# Recognizing a Bacterial Hemoglobin with a Minibinder

The target is a hemoglobin from Actinomycetota, and the sequence shown may be only one domain of the protein. Its binding site combines a helical surface of nonpolar and charged side chains with a long, acid-rich loop near the C-terminus. The binder is a 65-residue miniprotein.

Target sequence: MSDPTIYEFIGGGDTLRGLAEAHYRRCTTDPVLRQVFGTEPRPEHAVHLADWLGEVFGGPATYTEKHGGHEALLLHHAGKHITEDQRAAFVRAFAEAADEVGVPGDEHLRARLTSYLEWGTAIAKDVSQATPADISSTDPVPKWGWDEKDSPA

Starting binder: LDLEKLPEKTRKKLLNRANRLKKLFDYVEYDVEEDKDGDTLYYVNGYQLQGKYQHPLRYRVREKR

Folding the sequences together gives this model.
């Protein structure tokens, strides 16, 4: 029997939807984050985040199949000029949402989730300073597992 | 791709983008192609080694013919 993916371990799509919903509520109410997300409810926003994270953590390829794939995610960020304060607030809100919905306190799991969020939001911030013409992505959604070093150099 | 042979503006843009990508990815690589209008398209690709060889982000610099 192989070890579970992070997706399987955390509880699959149902857990990720609850987490994304709790996170999105913080994104629309926090004074720093609402500069990017606004205060208008957008139910599809949480679903898209949940599907993205699911695919990243080893679940089904839902974001690729239904939401335009990796390119769409990157292009959504182009031109938004995300600040470091906004990026950091997003990561903090995610951790708070995970606590709210009862994501397991397993230290390794939480470290991997935080590690992905820090990396993924740093990319989003960098992309947000560029125009769509500067972005060219042909690659699949990145994958994130339990191991930090599992490929050759 | 020989960066020293590129026009200075193009080289500076590619290096600036590469320096940012090196902070985010395990490996950075350059690429070049020509489009059908004769423009040269230079790329800086970031590679993440987590799990597989992936370059989830390519930045492009277009140099018109």
């Amino acid at each position: 029997m192989s070890d579970p993916t992070i997706y399987e371990f955390i509880g699959g799509g149902d857990t990720l939807r609850g987490l994304a919903e709790a996170h999105y509520r913080r994104c629309t109410t926090d004074p720093v984050l609402r500069q990017v997300f606004g205060t208008e409810p957008r139910p599809e926003h949480a679903v898209h985040l949940a599907d993205w994270l699911g695919e990243v953590f080893g679940g089904p390829a839902t974001y690729t199949e239904k939401h335009g794939g990796h390119e769409a995610l990157l292009l959504h960020h182009a031109g938004k000029h995300i600040t470091e304060d906004q990026r950091a607030a997003f990561v903090r809100a995610f951790a708070e949402a995970a606590d709210e919905v009862g994501v397991p306190g397993d230290e390794h799991l939480r470290a991997r989730l935080t590690s992905y969020l820090e990396w993924g939001t740093a990319i989003a911030k960098d992309v947000s300073q560029a125009t769509p013409a500067d972005i060219s992505s042909t690659d699949p959604v990145p994958k994130w597992g339990w191991d930090e070093k599992d490929s050759p150099a | 791709l020989d960066l020293e042979k590129l026009p200075e503006k193009t080289r500076k843009k590619l290096l600036n983008r590469a320096n940012r990508l090196k902070k985010l990815f395990d490996y950075v690589e350059y690429d070049v192609e020509e489009d059908k209008d004769g423009d040269t398209l230079y790329y800086v690709n970031g590679y993440q080694l987590q799990g597989k060889y992936q370059h989830p982000l390519r930045y492009r610099v277009r140099e018109k013919r």

All structures and outcomes here come from computation, with no affinity measured. Each variant is made from, and compared with, the best design so far, called the parent.

## 1. Position 57

Mutating leucine 57 to tyrosine, in the binder's third strand, sharply lowers predicted affinity. In the parent, Leu57 rests against the target's Val127, whereas the variant cannot be placed with confidence. A long, rigid phenol may fit this nonpolar spot less well than a compact aliphatic group.

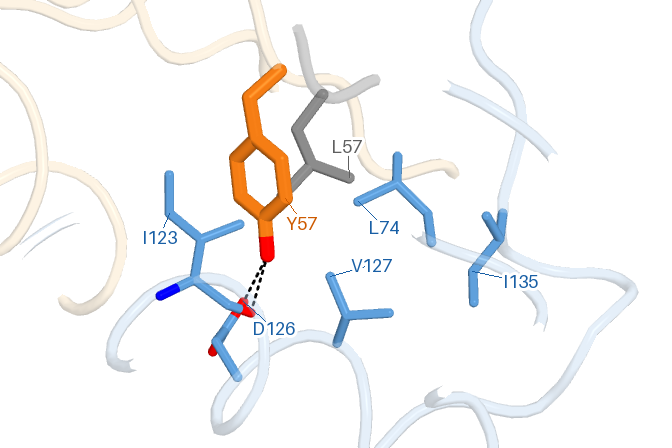
Leucine 57 (gray) to tyrosine (orange), with the target's Leu74, Ile123 and Val127 in blue. Only one of the repeated predictions is pictured each time, with dashes for its possible hydrogen bonds; the text follows the consensus of the predictions, so the two can differ.

## 2. Positions 50, 51 and 54

Changing glutamine 50 to valine, glycine 51 to asparagine and glutamine 54 to methionine is expected to hurt. The parent's Gln50, in the second strand, lies against target Trp144 and Glu148 and hydrogen-bonds to the Asp147 backbone. Binder Gly51 only grazes target Asp150, and binder Gln54 has no lasting partner. Valine lacks the bonding amide, a plausible cause, but the variant's pose is uncertain and the mutations act together.

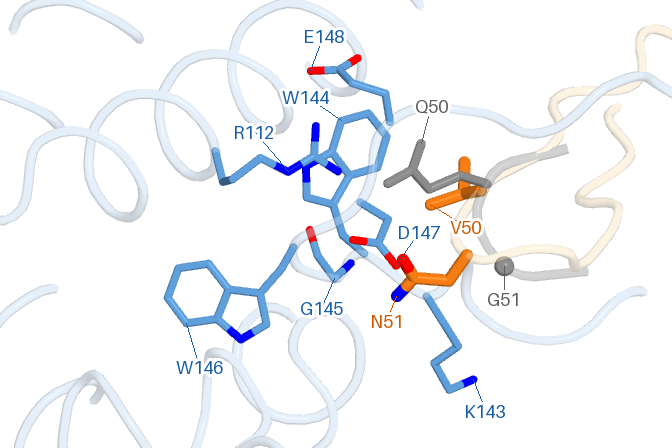
Glutamine 50 to valine and glycine 51 to asparagine, near target Trp144, Asp147 and Glu148.

## 3. Position 20

With arginine 20 to lysine, in the first helix, the binder is expected to be much weaker. Its original Arg20 lies against target Asp126 and forms a salt bridge with it; no reliable arrangement emerges for the variant. Lysine keeps the charge, so arginine's reach and flat, hydrogen-bonding guanidinium group probably matter too.

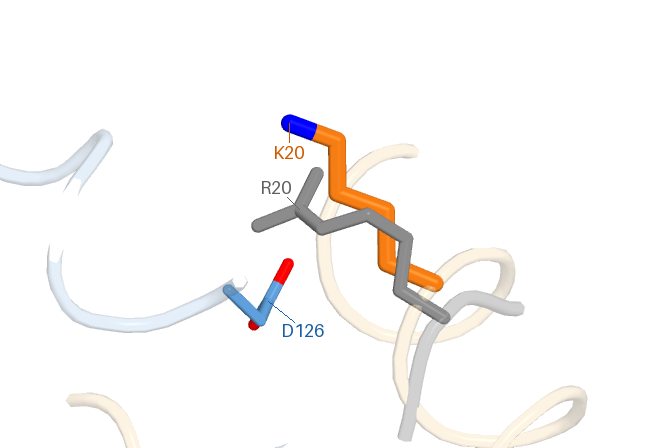
Arginine 20 to lysine, beside target Asp126.

## 4. Position 50

Predicted affinity falls when glutamine 50 is mutated to tyrosine alone, and the binding mode becomes unclear. An aromatic ring might seem a good partner for target Trp144, but it is unlikely to put a hydrogen-bond donor where glutamine meets the target's Asp147 backbone.

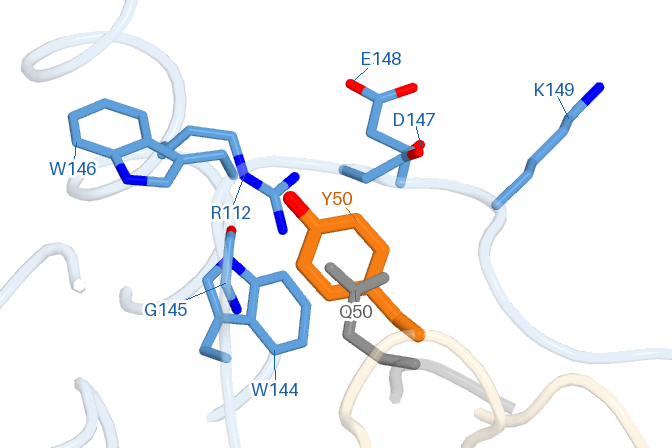
Glutamine 50 to tyrosine, overlaid on the parent's pose near target Trp144, Asp147 and Glu148.

## 5. Position 59

Tyrosine 59 to lysine, in the third strand, is expected to hurt badly. The parent's Tyr59 lies against target Asp126 and Ile135, hydrogen-bonding to the Asp126 side chain and the backbones of Asp126 and Val127. The variant has no dependable pose. Although lysine complements an acid, it presumably cannot replace a ring that both fills space and positions a hydroxyl.

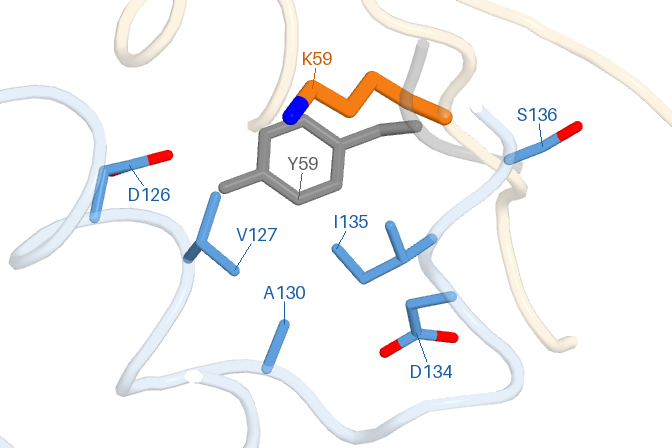
Tyrosine 59 to lysine, superimposed on the parent's pose beside target Asp126, Val127 and Ile135.

## 6. Positions 24, 43 and 54

Together, leucine 24 to valine, tyrosine 43 to phenylalanine and glutamine 54 to tryptophan give a steep fall in predicted affinity. The parent's helical Leu24 covers target Ala122, Ile123 and Asp126, while its backbone hydrogen-bonds to Trp119. Binder Tyr43 merely brushes target Ser136, and binder Gln54 is free. Valine is shorter and less suited to helices, making it a suspect, though the variant's unsettled placement cannot confirm this.

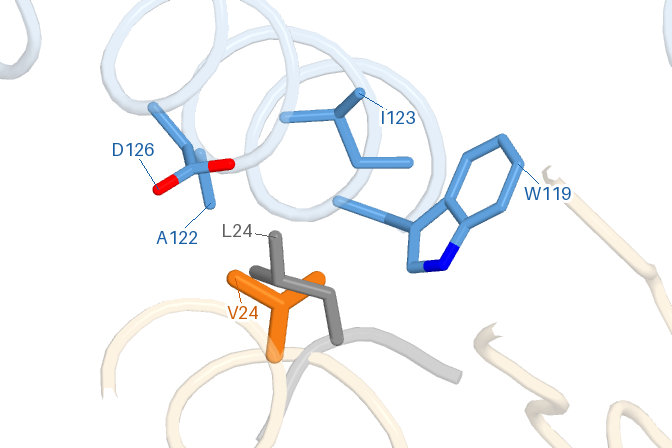
Leucine 24 to valine, facing target Trp119, Ala122, Ile123 and Asp126.

## 7. Positions 49, 55 and 58

A far weaker binder is predicted from leucine 49 to phenylalanine, histidine 55 to glutamate and arginine 58 to serine. In the parent's strands, Leu49 skims target Asp150 through Pro152, His55 skims target Asp139, and Arg58 rests on target Ser136, pairing with it backbone to backbone. The variant lacks a convincing pose. Adding an acid and removing a base may be unfavorable beside an acidic loop, but neither mutation is isolated.

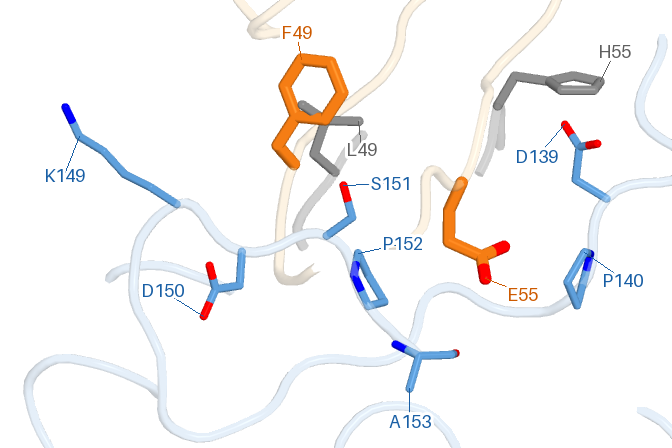
Histidine 55 to glutamate and leucine 49 to phenylalanine, near target Asp139, Asp150 and Pro152.

## 8. Positions 20, 53 and 60

Arginine 20 to tyrosine, tyrosine 53 to serine and arginine 60 to lysine are jointly expected to hurt a great deal. Tyrosine cannot form the parent's salt bridge to target Asp126. In the parent's third strand, Arg60 hydrogen-bonds to the backbones of target Ala133 and Asp134, while Tyr53 makes no steady contact. Either arginine could matter, and the model is too uncertain to say which.

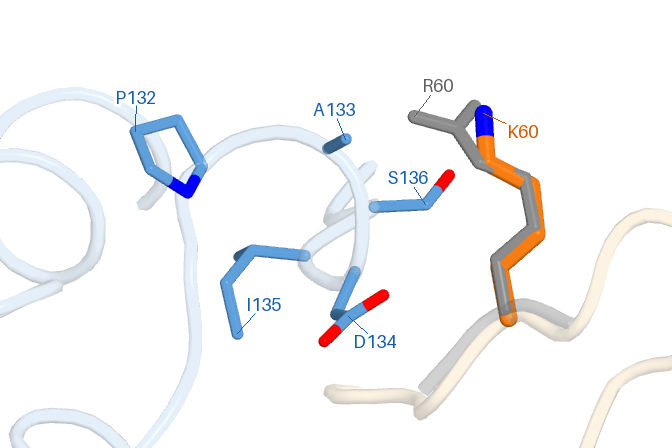
Arginine 60 to lysine, overlaid on the parent's pose near target Ala133 and Asp134.

## 9. Positions 52, 57 and 58

Predicted affinity drops with lysine 52 to asparagine, leucine 57 to methionine and arginine 58 to histidine. The binder's loop residue Lys52 has no regular partner, but its Leu57 and Arg58 meet target Val127 and Ser136, respectively. Methionine stays nonpolar and histidine can still pair through its backbone, so side-chain shape or charge may be responsible. No trustworthy pose is available to check.

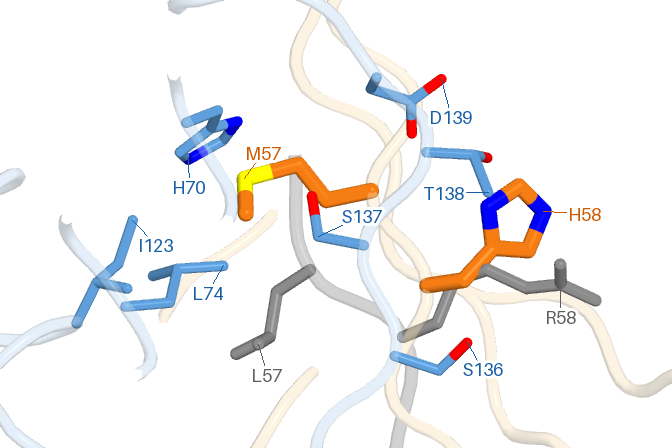
Leucine 57 to methionine and arginine 58 to histidine, set on the parent's pose near target Leu74, Ile123 and Ser136.

## 10. Position 59

Tyrosine 59 to phenylalanine is expected to weaken binding, and leaves the binder's placement in doubt. The mutation removes only the hydroxyl that can hydrogen-bond around target Asp126 and Val127. The loss is milder than with lysine, suggesting that ring and hydroxyl each contribute.

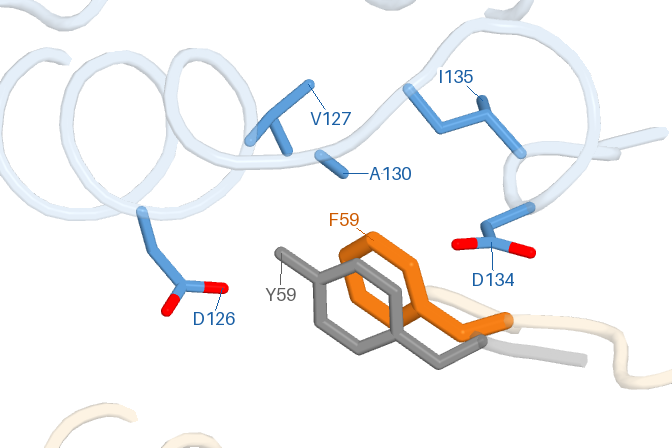
Tyrosine 59 to phenylalanine, beside target Asp126, Val127 and Ile135.

## 11. Position 50

Mutating glutamine 50 to asparagine makes predicted affinity fall a long way. No well-defined complex results, although the amide survives, just one methylene closer to the main chain. Taken with valine and tyrosine, this suggests that reaching the target's Asp147 backbone takes both the amide and glutamine's length.

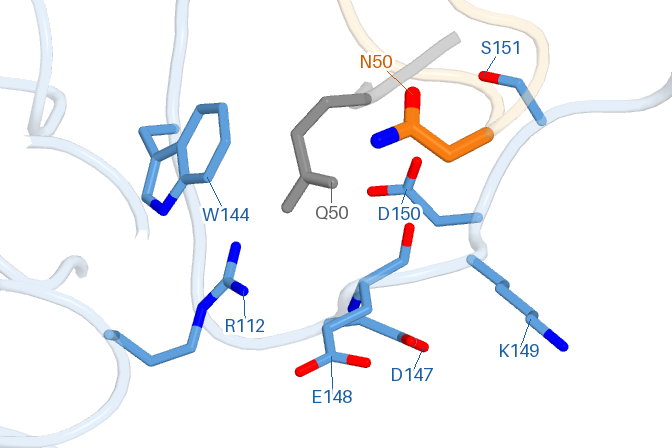
Glutamine 50 to asparagine, superimposed on the parent's pose near target Trp144, Asp147 and Glu148.

## 12. Positions 24, 54 and 58

The combination of leucine 24 to tyrosine, glutamine 54 to aspartate and arginine 58 to lysine is expected to bind much more weakly. Tyrosine may crowd target Ala122 and Ile123, aspartate brings negative charge toward an acidic site, and lysine changes the side chain lying on target Ser136. Without a firm pose, these possibilities cannot be separated.

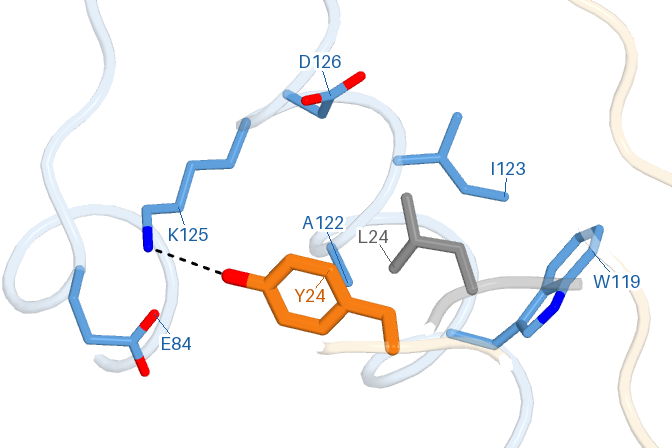
Leucine 24 to tyrosine, facing target Trp119, Ala122, Ile123 and Asp126.

## 13. Position 25

Phenylalanine 25 to tryptophan brings a large predicted loss of affinity. The parent's Phe25, in the loop after the first helix, nestles against target Trp119 and Ile123; the variant finds no clear seat. The larger indole probably exceeds the space available on this hydrophobic patch.

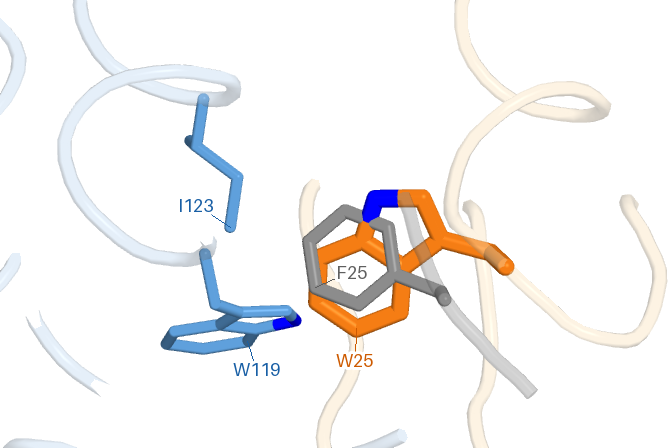
Phenylalanine 25 to tryptophan, with target Trp119 and Ile123.

## 14. Position 49

Leucine 49 to arginine, in the second strand, is expected to hurt. The parent's leucine has only glancing contact with target Asp150, Ser151 and Pro152, and a positive charge might seem welcome there. The variant's pose is unreliable, however, and the contacts do not explain the loss.

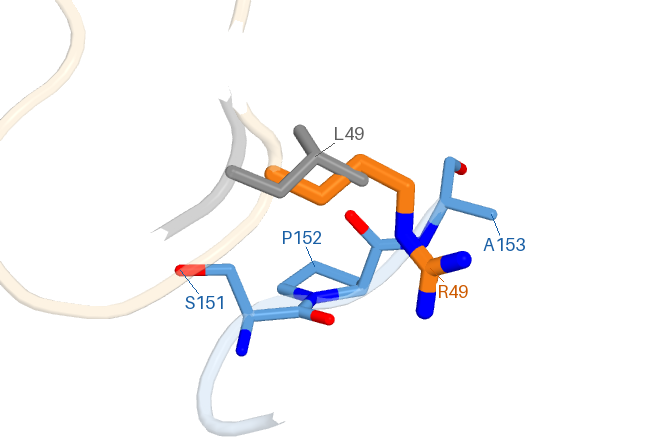
Leucine 49 to arginine, overlaid on the parent's pose near target Ser151 and Pro152.

## 15. Positions 50, 51 and 52

A weaker binder is expected from glutamine 50 to asparagine, glycine 51 to serine and lysine 52 to serine. The shortened amide again may fall short of target Asp147, while the two binder loop positions have little contact to lose. The decline is smaller than with asparagine alone, but both poses are too doubtful to show why.

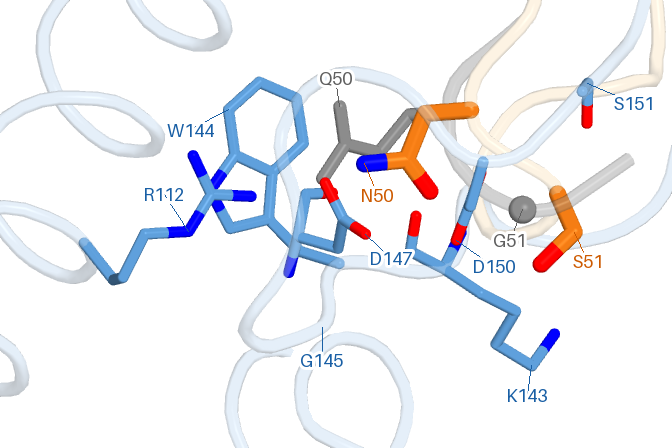
Glutamine 50 to asparagine and glycine 51 to serine, set on the parent's pose near target Trp144, Asp147 and Asp150.

## 16. Positions 17, 49 and 52

With arginine 17 to phenylalanine, leucine 49 to lysine and lysine 52 to glycine, predicted affinity rises sharply. In the binder's first helix, Phe17 still lies against target Asp134 but gives up arginine's salt bridge. Neither Lys49 nor Gly52 of the binder holds a steady contact.

Elsewhere, binder Arg20 and Arg58 gain hydrogen bonds to the backbones of target Asp126 and Ser136, respectively, and binder Leu57 reaches target Ile123. Binder Leu24 loses its contacts with target Trp119 and Ile123, and binder Phe25 leaves that tryptophan. Glycine may ease the turn between the binder's strands, but the contacts do not single out any mutation. All three are carried into the new parent.

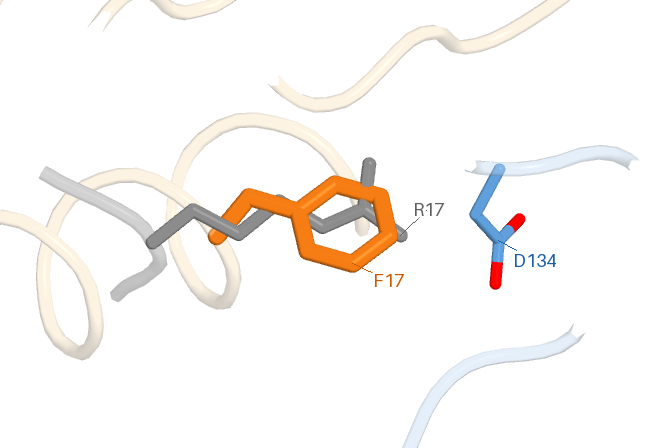
Arginine 17 to phenylalanine, beside target Asp134.

## 17. Position 56

Proline 56 to serine, in the third strand, is expected to help greatly. In the current parent, Pro56 rests on target Trp119 and its backbone hydrogen-bonds to target His70. Serine instead hydrogen-bonds to target Asp139, and the binder shifts.

Binder Leu24 regains target Ile123, binder Gln50 meets target Lys149, and binder Tyr53 meets target Lys143. Binder Tyr59 loses its bond to the target's Asp126 backbone and a contact with Asp134. Serine's hydroxyl suits a carboxylate partner, and removing proline may also relax the strand. This variant becomes the parent.

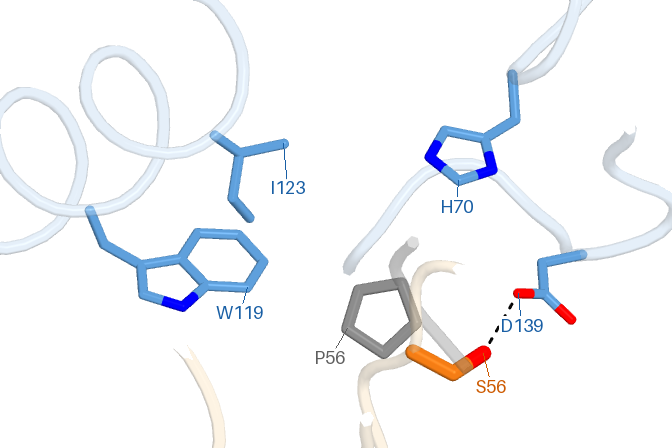
Proline 56 to serine, with target His70, Trp119 and Asp139.

## 18. Position 20

Predicted affinity falls with arginine 20 to alanine. The salt bridge, backbone hydrogen bond and close packing with target Asp126 dwindle to a faint touch, and binder Tyr59 loses target Ala130. Binder Lys13 and Tyr59 pick up contacts with target Asp134, and binder Arg58 pairs with the target's Ser136 backbone, but these apparently do not compensate. As with lysine, the guanidinium group seems hard to replace, and the parent is kept.

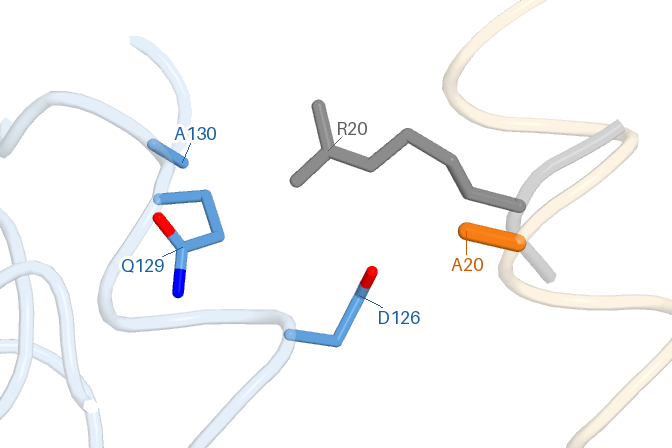
Arginine 20 to alanine, near target Asp126 and Ala130.

## 19. Position 57

Leucine 57 to asparagine is expected to give a weaker binder. The parent's leucine sits against target Leu74, Ile123 and Val127, whereas asparagine only grazes these and nearby His70 and Asp139. A polar amide is probably a poor match for this hydrophobic cluster. Together with the tyrosine and methionine variants, this points to a preference for leucine's shape as well as its nonpolar character.

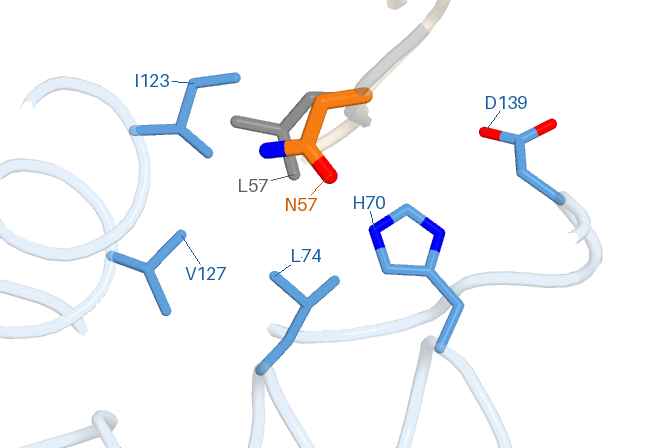
Leucine 57 to asparagine, with target Leu74, Ile123 and Val127.

## What the target wants from a binder

The best design is variant 17, which carries arginine 17 to phenylalanine, leucine 49 to lysine, lysine 52 to glycine and proline 56 to serine. Its interface is modelled with confidence, and its predicted affinity is far above that of the starting binder.

Final binder: LDLEKLPEKTRKKLLNFANRLKKLFDYVEYDVEEDKDGDTLYYVNGYQKQGGYQHSLRYRVREKR

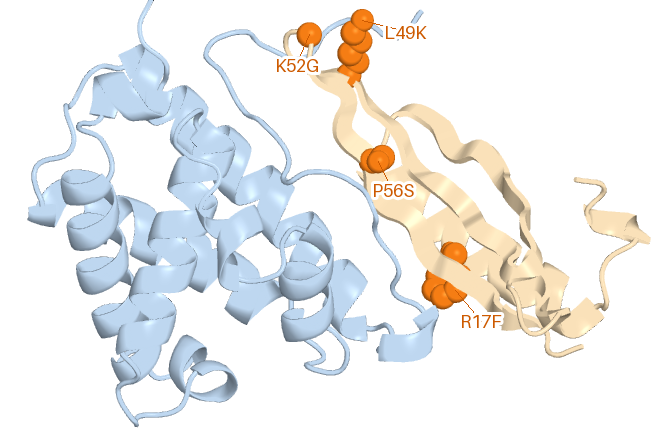
The final complex, with the target pale blue, the binder pale orange and side chains that differ from the start as orange spheres.

On the target's helical surface, the predictions favor closely fitted nonpolar side chains: binder Leu57 against Leu74, Ile123 and Val127, binder Phe25 against Trp119 and Ile123, and, on less direct evidence, binder Leu24 against Ala122 and Ile123. Target Asp126 is best served by the binder's Arg20 guanidinium group and Tyr59 hydroxyl.

Along the target's loop, they favor precisely placed hydrogen bonds: binder Ser56 to Asp139, binder Gln50 to the Asp147 backbone, and binder Arg58 and Arg60 along the stretch from Ala133 to Ser136. The binder's Phe17, Lys49 and Gly52 are supported only as a set.

The predictions argue against larger rings at binder positions 25 and 57, a polar amide at 57, proline at 56, a shortened amide at 50 and loss of the hydroxyl at 59. They also discourage relying on charge alone: despite the site's many acids, lysine at 20 or 59 and arginine at 49 are all expected to weaken binding.